The binder covered a largely hydrophobic surface of the target, a DUF302 domain-containing protein, made up of β-strands and the helices and loops around them. The starting design was a 94-residue minibinder with three helices. All structures were modelled, and every effect on binding described here came from calculation rather than experiment.

Target sequence: MSYYFTKTIEANFEDAIEKVTQALKSEGFGVLTEIDVKETLKKKLDVDFKKYKILGACNPPYAYKALQAEDKIGTMLPCNVIVIEQEENKIEVAAVDPVASMQAIKNESLSPIAGEIQAKLRKVIDSL

Starting binder sequence: GGSSSDDDAERRQYLQFLRGNYRANGLMYQAIADLFRREAEETGNDKFYEFGDDFQRPADKYREMASYSEDEIRQRSAEFYAFMQQFARDMNSS

Co-folded model of the target and the binder:
């Protein structure tokens, strides 16, 4: 079972980042962190690498409003999305699938929260 | 009124979601660490091992969080969040 939703789109890298960021926002995810792997490798190690960015997005589970943020620090879950230029104008986007890992490890009923986040991330990827 | 049993069920569901999320992101960071270690082997440039080791840290931290009990996750959530924010800052610093 794949732990990722993935799609390859025909775009330049910068436009792909903008499309992904807007798709995430439309589904309630804020991009909180970015790691520009190509730039970091060049700055820290002086090595060249393909365009590769990791976006740390977060969409707090809405069901936790009913629980009074008992552990509100835990509601800021990073939902990581990787954006990779595989070839010129061929951008692969991969989003983590939180449901796939739950089913592989626990054979219990799915959390409604996990199912809703999965659906939102699938919609983000499908909309690109 | 047994609202405490409903609260326990919602809390347990949230915890299951957290563990799944931690494990999935741990696997993602492990794949990134492995990618750069393979790059080191293919190019002979040992600096890629250093970058792979950088990404091993969040991979291990996520795996660690996924293995904790409910009480331990609650106790460690603030520290874990701070760790991930610091990791992102360290990777982005010039």
């Amino acid at each position: 079972m794949s732990y990722y939703f993935t799609k390859t789109i025909e775009a330049n890298f910068e436009d792909a980042i903008e499309k992904v960021t807007q798709a995430l926002k439309s589904e309630g995810f804020g991009v909180l962190t970015e790691i520009d792997v190509k730039e970091t490798l060049k700055k820290k190690l002086d090595v060249d690498f393909k365009k590769y960015k990791i976006l740390g997005a977060c969409n707090p589970p809405y069901a936790y409003k009913a629980l009074q943020a008992e552990d509100k620090i835990g509601t800021m879950l990073p939902c990581n999305v990787i954006v990779i230029e595989q070839e010129e104008n061929k951008i692969e986007v991969a989003a983590v699938d939180p449901v796939a890992s739950m089913q592989a490890i626990k054979n219990e009923s799915l959390s409604p929260i996990a199912g809703e986040i999965q659906a939102k991330l699938r919609k983000v990827i499908d909309s690109l | 009124g047994g609202s405490s049993s409903d609260d326990d069920a919602e809390r347990r569901q949230y915890l299951q979601f957290l563990r799944g999320n931690y494990r999935a992101n741990g696997l993602m960071y492990q794949a990134i660490a492995d990618l750069f270690r393979r790059e080191a082997e293919e190019t002979g440039n040992d600096k890629f091992y250093e970058f792979g080791d950088d990404f091993q840290r969040p991979a291990d931290k996520y795996r660690e969080m996924a293995s904790y009990s409910e009480d331990e996750i609650r106790q460690r959530s603030a520290e874990f969040y701070a760790f991930m924010q610091q990791f992102a800052r360290d990777m982005n610093s010039s």

Each mutant was built on the incumbent, the best design up to that point, and compared with it.

## Mutant 1: Q16A

Gln16, in the binder's first helix, hydrogen-bonded to target Glu108. Q16A was predicted to be tolerated, and the starting design remained the incumbent. Alanine only grazed target Met102, which suggested that the hydrogen bond contributed little.

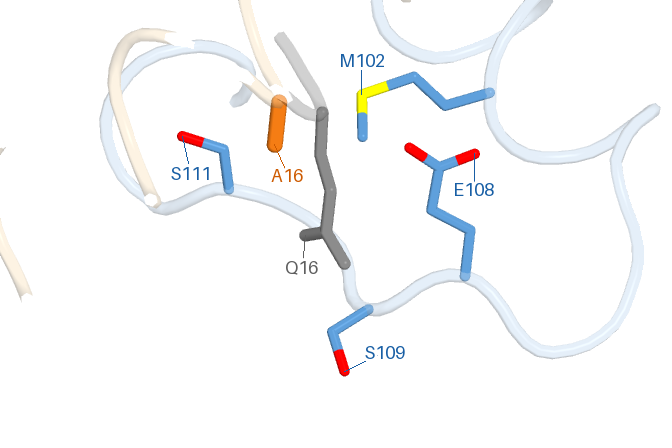
Q16A with target Met102, Glu108 and Ser111, showing the old side chain in gray, the new one in orange and target residues in blue. Only one of the repeated predictions is pictured each time, with dashes for its possible hydrogen bonds; some don't hold up in repeat predictions, and the text doesn't count them.

## Mutant 2: F48A

In the second helix, binder Phe48 lay against target Leu41, Val47 and Phe49. Shortening it to alanine brought a large predicted loss. The complex could not be modelled reliably, perhaps because a methyl group left this hydrophobic patch unfilled.

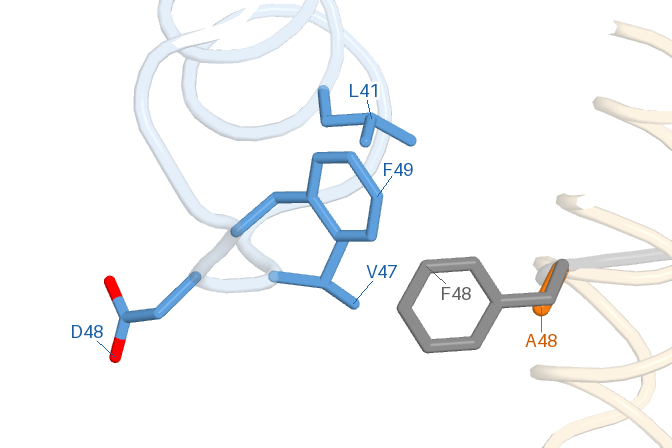
F48A laid onto the earlier design's pose, beside target Leu41, Val47 and Phe49.

## Mutant 3: F48W

F48W put a larger ring in place of the same phenylalanine, the partner of target Leu41, Val47 and Phe49. It was predicted to be severely damaging, again without a dependable binding mode. Since both smaller and larger residues fared badly, the site probably required a close steric fit.

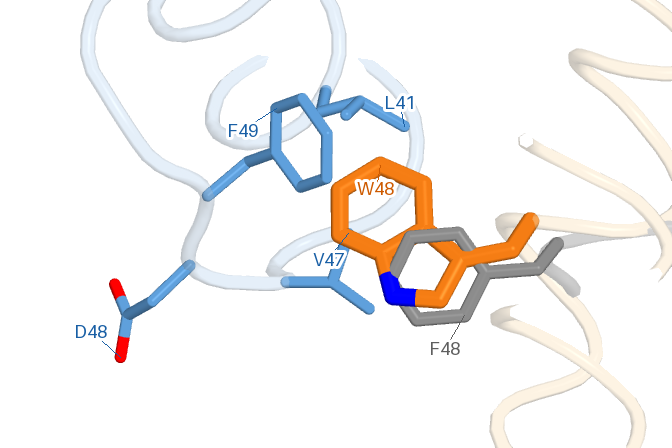
F48W superimposed on the earlier design's pose, with target Leu41, Val47 and Phe49.

## Mutant 4: F17Y

Binder Phe17 sat among target Leu77, Pro98, Ile113, Ala114 and Ile117. F17Y was predicted to be neutral and was not adopted. Tyrosine kept these contacts except Leu77, so the shared ring apparently did most of the work.

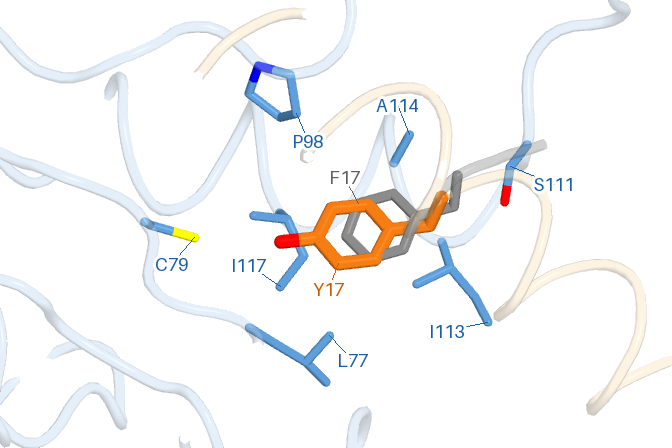
F17Y among target Leu77, Pro98, Ile113, Ala114 and Ile117.

## Mutant 5: Y29W

Tyr29, in the binder's first helix, only brushed target Ile54 and Asn80. Y29W produced a large predicted gain and became the incumbent. Tryptophan rested against target Ile35, Ile54 and Asn80 and hydrogen-bonded to Asn80. The indole probably suited this strand surface by covering the isoleucines more fully while offering a donor to their polar neighbour.

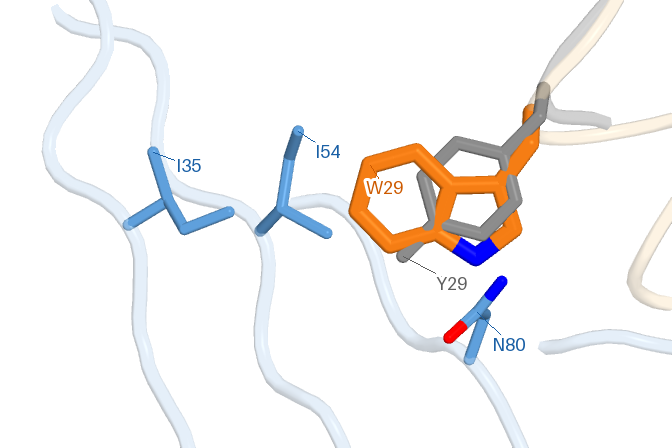
Y29W with target Ile35, Ile54 and Asn80.

## Mutant 6: N21R

Binder Asn21 hydrogen-bonded to the backbone of target Pro78 and touched Pro98. Arginine here was predicted to be strongly damaging. It bonded instead to the backbone of target Leu77, a residue with which binder Phe17 lost contact. The long, charged side chain may have disturbed a closely fitted part of the interface.

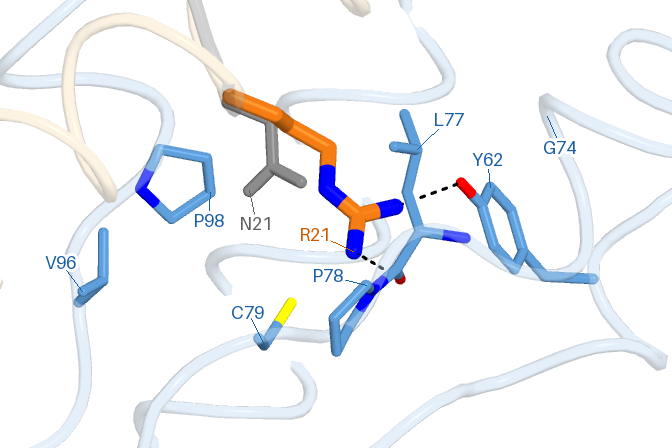
N21R near target Leu77, Pro78 and Pro98.

## Mutant 7: F80I

Phe80, in the binder's third helix, made only glancing contact with target Pro78. The result of F80I was a predicted loss. Isoleucine had no consistent target partner, but so faint an original contact hardly explained the outcome; the ring may also have supported the binder's own fold.

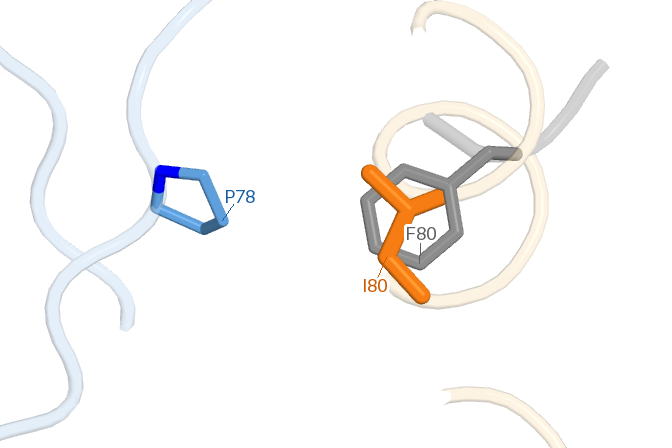
F80I beside target Pro78.

## Mutant 8: M91Y

Binder Met91 leaned on target Ile35, and its backbone hydrogen-bonded to Thr40. A large predicted loss followed M91Y. Tyrosine retained both interactions and added packing against target Thr40 and Lys44, while binder Tyr62 parted from target Pro78. The local contacts did not account for the loss, although the rigid ring might have shifted the binder.

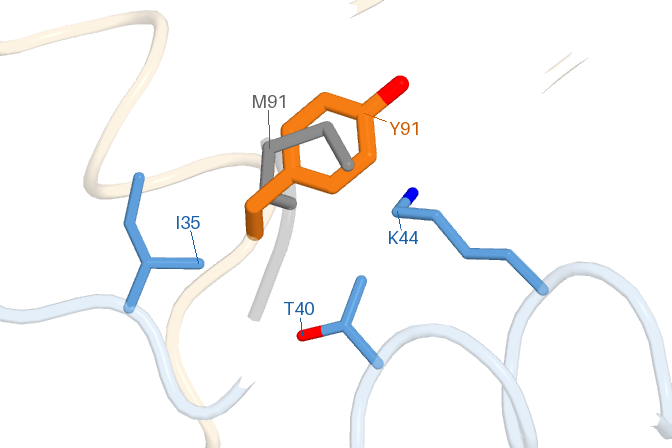
M91Y with target Ile35, Thr40 and Lys44.

## Mutant 9: Q16L

In the incumbent, binder Gln16 rested against target Met102 and Ile105. Q16L was predicted to be damaging. Leucine merely skimmed target Met102, Glu108, Ser109 and Ser111. Alanine had been tolerated, so the likelier cause was a branched hydrophobic group in polar surroundings rather than the absence of glutamine.

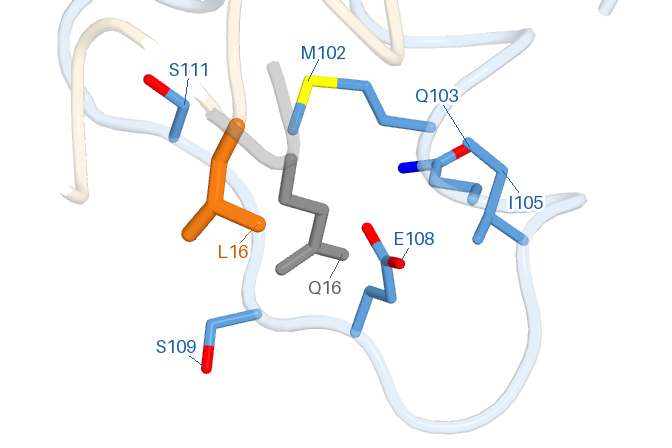
Q16L near target Met102, Ile105, Glu108, Ser109 and Ser111.

## Mutant 10: N92Y

Near the binder's C-terminus, Asn92 hydrogen-bonded to the backbone of target Glu34 and Asp36. Replacing it with tyrosine gave a predicted loss. The ring made only faint contact with target Glu34 and Lys43, presumably too little to replace a compact amide bonded to the strand.

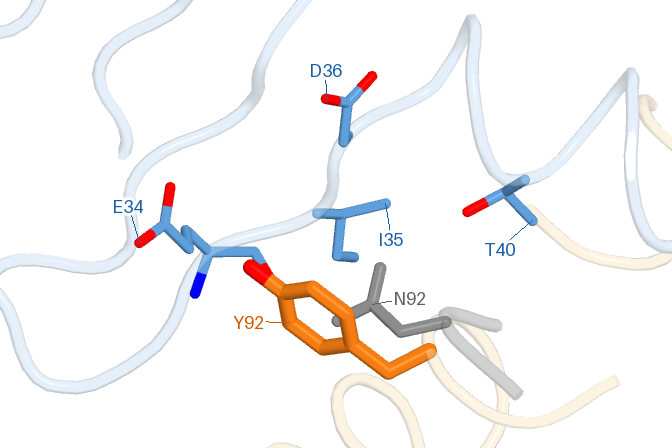
N92Y alongside target Glu34, Ile35 and Asp36.

## Mutant 11: L27W

Binder Leu27, in the first helix, contacted target Tyr3. L27W was predicted to be advantageous and joined Y29W in the incumbent. Tryptophan kept Tyr3 and extended to target Ala100 and Ser101, while binder Arg23 gained a hydrogen bond to Ser101. The broader ring probably helped by bridging the target's N-terminal segment and a nearby helix.

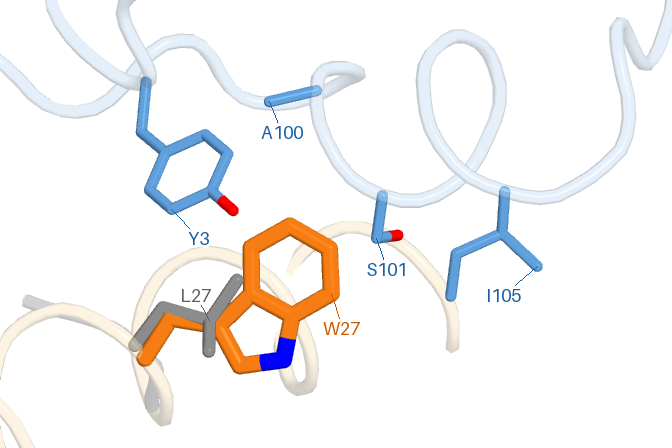
L27W with target Tyr3, Ala100 and Ser101.

## Mutant 12: N25Y

Binder Asn25 hydrogen-bonded to both the backbone and side chain of target Asn80 and touched Val96. For N25Y, the predicted loss was large. No trustworthy arrangement of the complex emerged. Tyrosine was probably too bulky for this site and unable to reproduce the amide's hydrogen bonds.

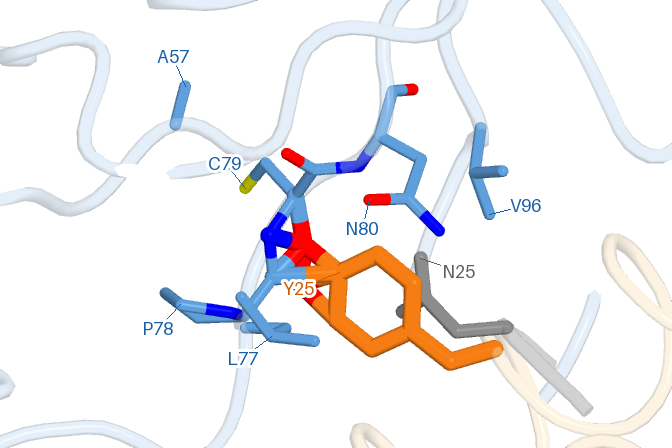
N25Y with target Pro78, Asn80 and Val96.

## Mutant 13: R23I

Binder Arg23 lay along target Ser101 and hydrogen-bonded to it. R23I was predicted to be highly damaging. Isoleucine met target Ile105 but gave up Ser101, suggesting that a short hydrophobic contact could not substitute for arginine's reach and polar tip.

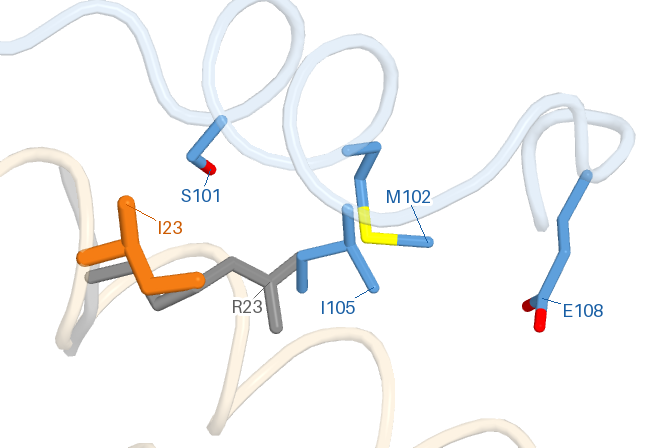
R23I beside target Ser101, Ile105 and Glu108.

## Mutant 14: A88N

Ala88, in the binder's third helix, nestled against target Thr33 and Ile35. Asparagine at this position caused a large predicted loss. It kept only Thr33, and distant binder Tyr14 lost its hydrogen bond to the target's Thr75 backbone. A larger, polar group at this close approach may have displaced the binder.

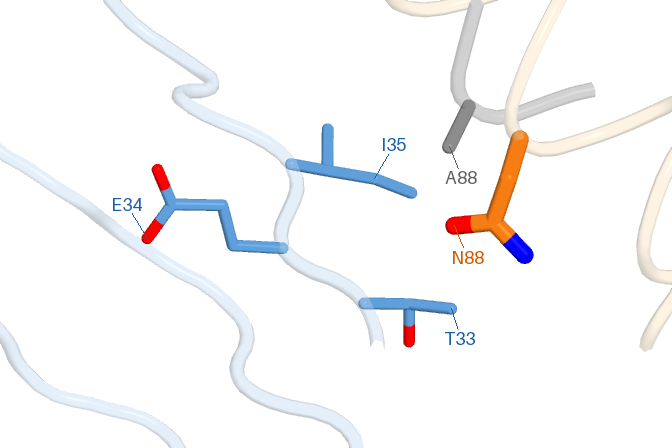
A88N against target Thr33, Glu34 and Ile35.

## Mutant 15: Q85T

One turn earlier, binder Gln85 also contacted target Thr33. Q85T was predicted to be tolerated, leaving the incumbent in place. Threonine scarcely reached Thr33, so that contact appeared dispensable.

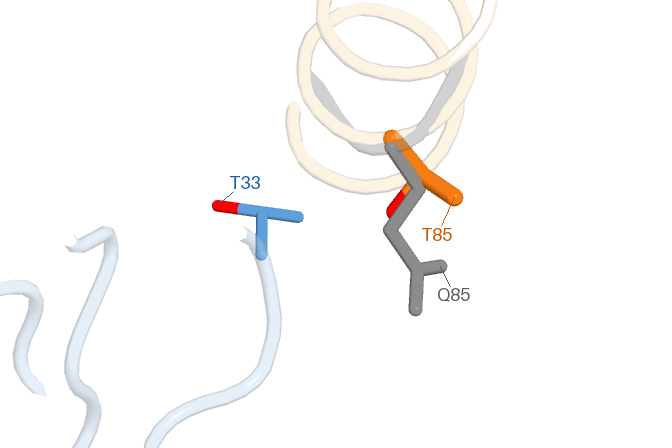
Q85T next to target Thr33.

## Mutant 16: F51W

Binder Phe51, in the second helix, fitted against target Val37, Thr40, Leu41 and Leu45. F51W led to a large predicted loss, with no credible placement of the binder. As at binder position 48, tryptophan probably exceeded the room available along this target helix.

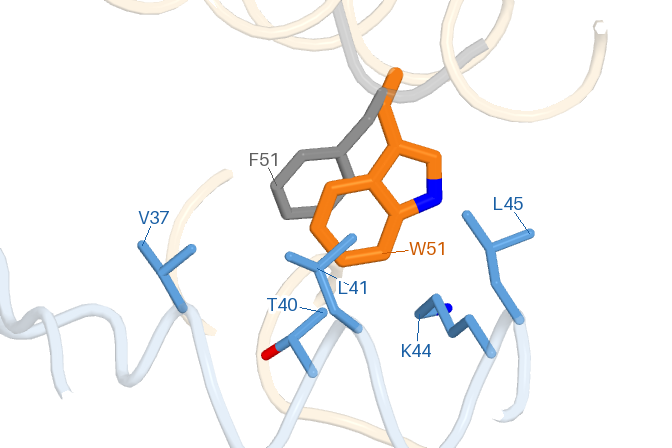
F51W with target Val37, Thr40, Leu41 and Leu45.

## Mutant 17: A24M

Binder Ala24 lay just within reach of target Val96, Asp97, Ala100 and Ser101. A24M was predicted to be neutral and was not carried forward. Methionine settled against target Tyr3, Val96, Ala100 and Ser101, but binder Arg23 lost its hold on Ser101, which may have cancelled any benefit.

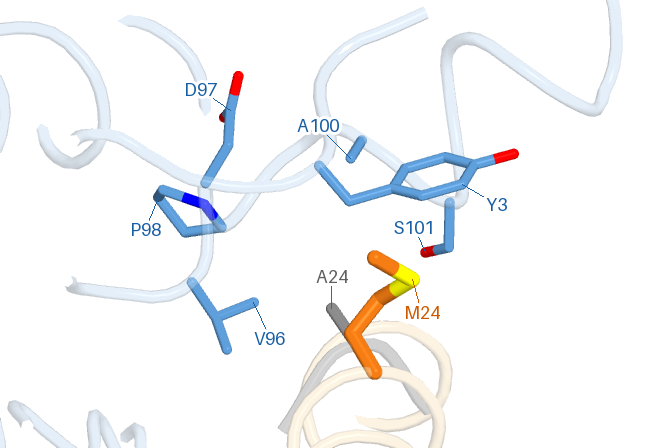
A24M among target Tyr3, Val96, Ala100 and Ser101.

## Mutant 18: Y81L

Tyr81, in the binder's third helix, contacted target Cys58, Gly74, Met76 and Pro78 and hydrogen-bonded to the Met76 backbone. Y81L was predicted to be tolerated, and the incumbent stood. Leucine only brushed target Ile73 and Met76, so tyrosine's interactions apparently brought little net benefit, though a new salt bridge from binder Arg74 to target Asp71 may have compensated.

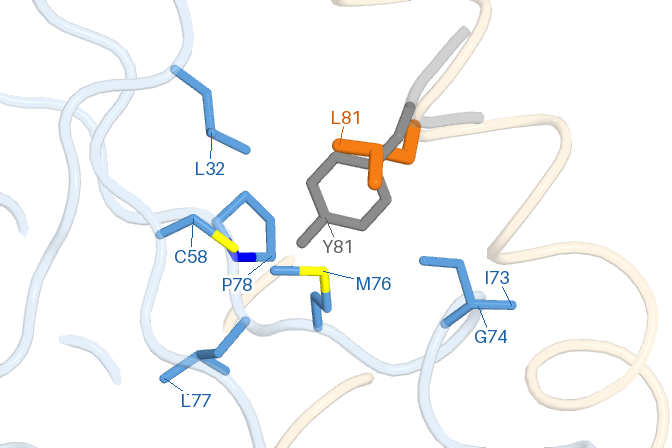
Y81L with target Cys58, Ile73, Gly74, Met76 and Pro78.

## Mutant 19: Y81F

Y81F removed just the hydroxyl from the same tyrosine, which bonded to the target's Met76 backbone and lay against Cys58, Gly74 and Pro78. The change gave a predicted gain and was adopted. Phenylalanine contacted target Leu32, Met76 and Pro78, and binder Arg11 formed a salt bridge with target Glu70. The hydroxyl may have cost more to bury than its bond returned; leucine would have shed that cost too, but at the expense of the ring's packing.

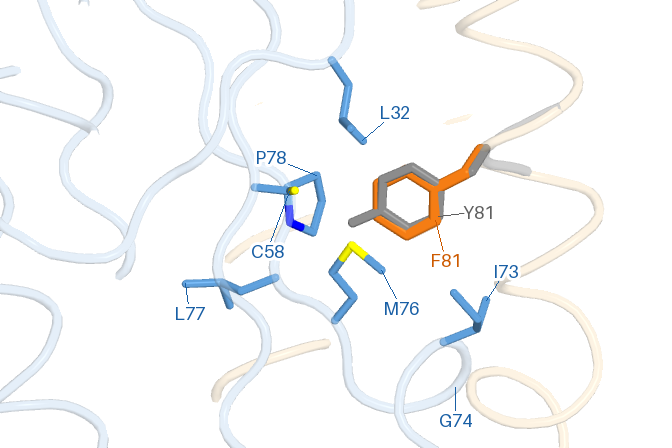
Y81F with target Leu32, Met76 and Pro78.

## Final design and the target's preferences

The best design carried Y29W+L27W+Y81F. It showed a large predicted gain over the starting design, and its interface was modelled with confidence.

Final binder sequence: GGSSSDDDAERRQYLQFLRGNYRANGWMWQAIADLFRREAEETGNDKFYEFGDDFQRPADKYREMASYSEDEIRQRSAEFFAFMQQFARDMNSS

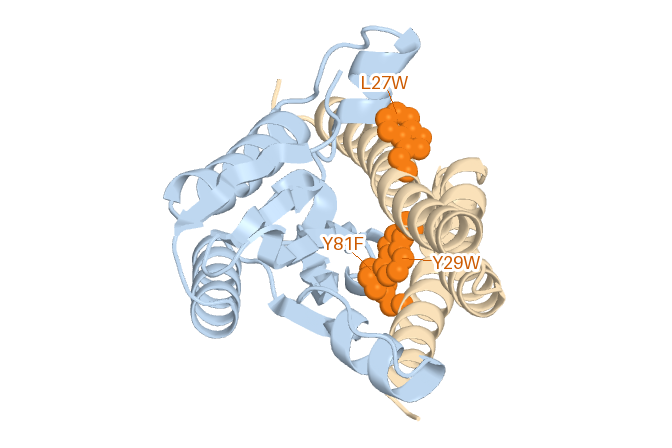
The final complex, with the target in pale blue, the binder in pale orange and the side chains that differ from the start as orange spheres.

The predictions favored aromatic side chains sized to each hydrophobic patch. On the binder, these were tryptophan at 29 over target Ile35 and Ile54, tryptophan at 27 beside target Tyr3, and phenylalanine at 81 against target Leu32, Met76 and Pro78. Phenylalanine was preferred at binder positions 48 and 51, around target Leu41, and at 80, while either phenylalanine or tyrosine served at 17.

Between and beyond these patches, the models favored compact amides at binder positions 21, 25 and 92 for hydrogen bonds to the target backbone, arginine at 23 facing target Ser101, alanine at 88 and methionine at 91. Binder positions 16, 24 and 85 allowed some variation, although leucine at 16 was disfavored. The calculations argued against enlarging residues that already fitted closely, stripping the ring from binder Phe48, or trading well-placed polar groups for hydrophobic bulk.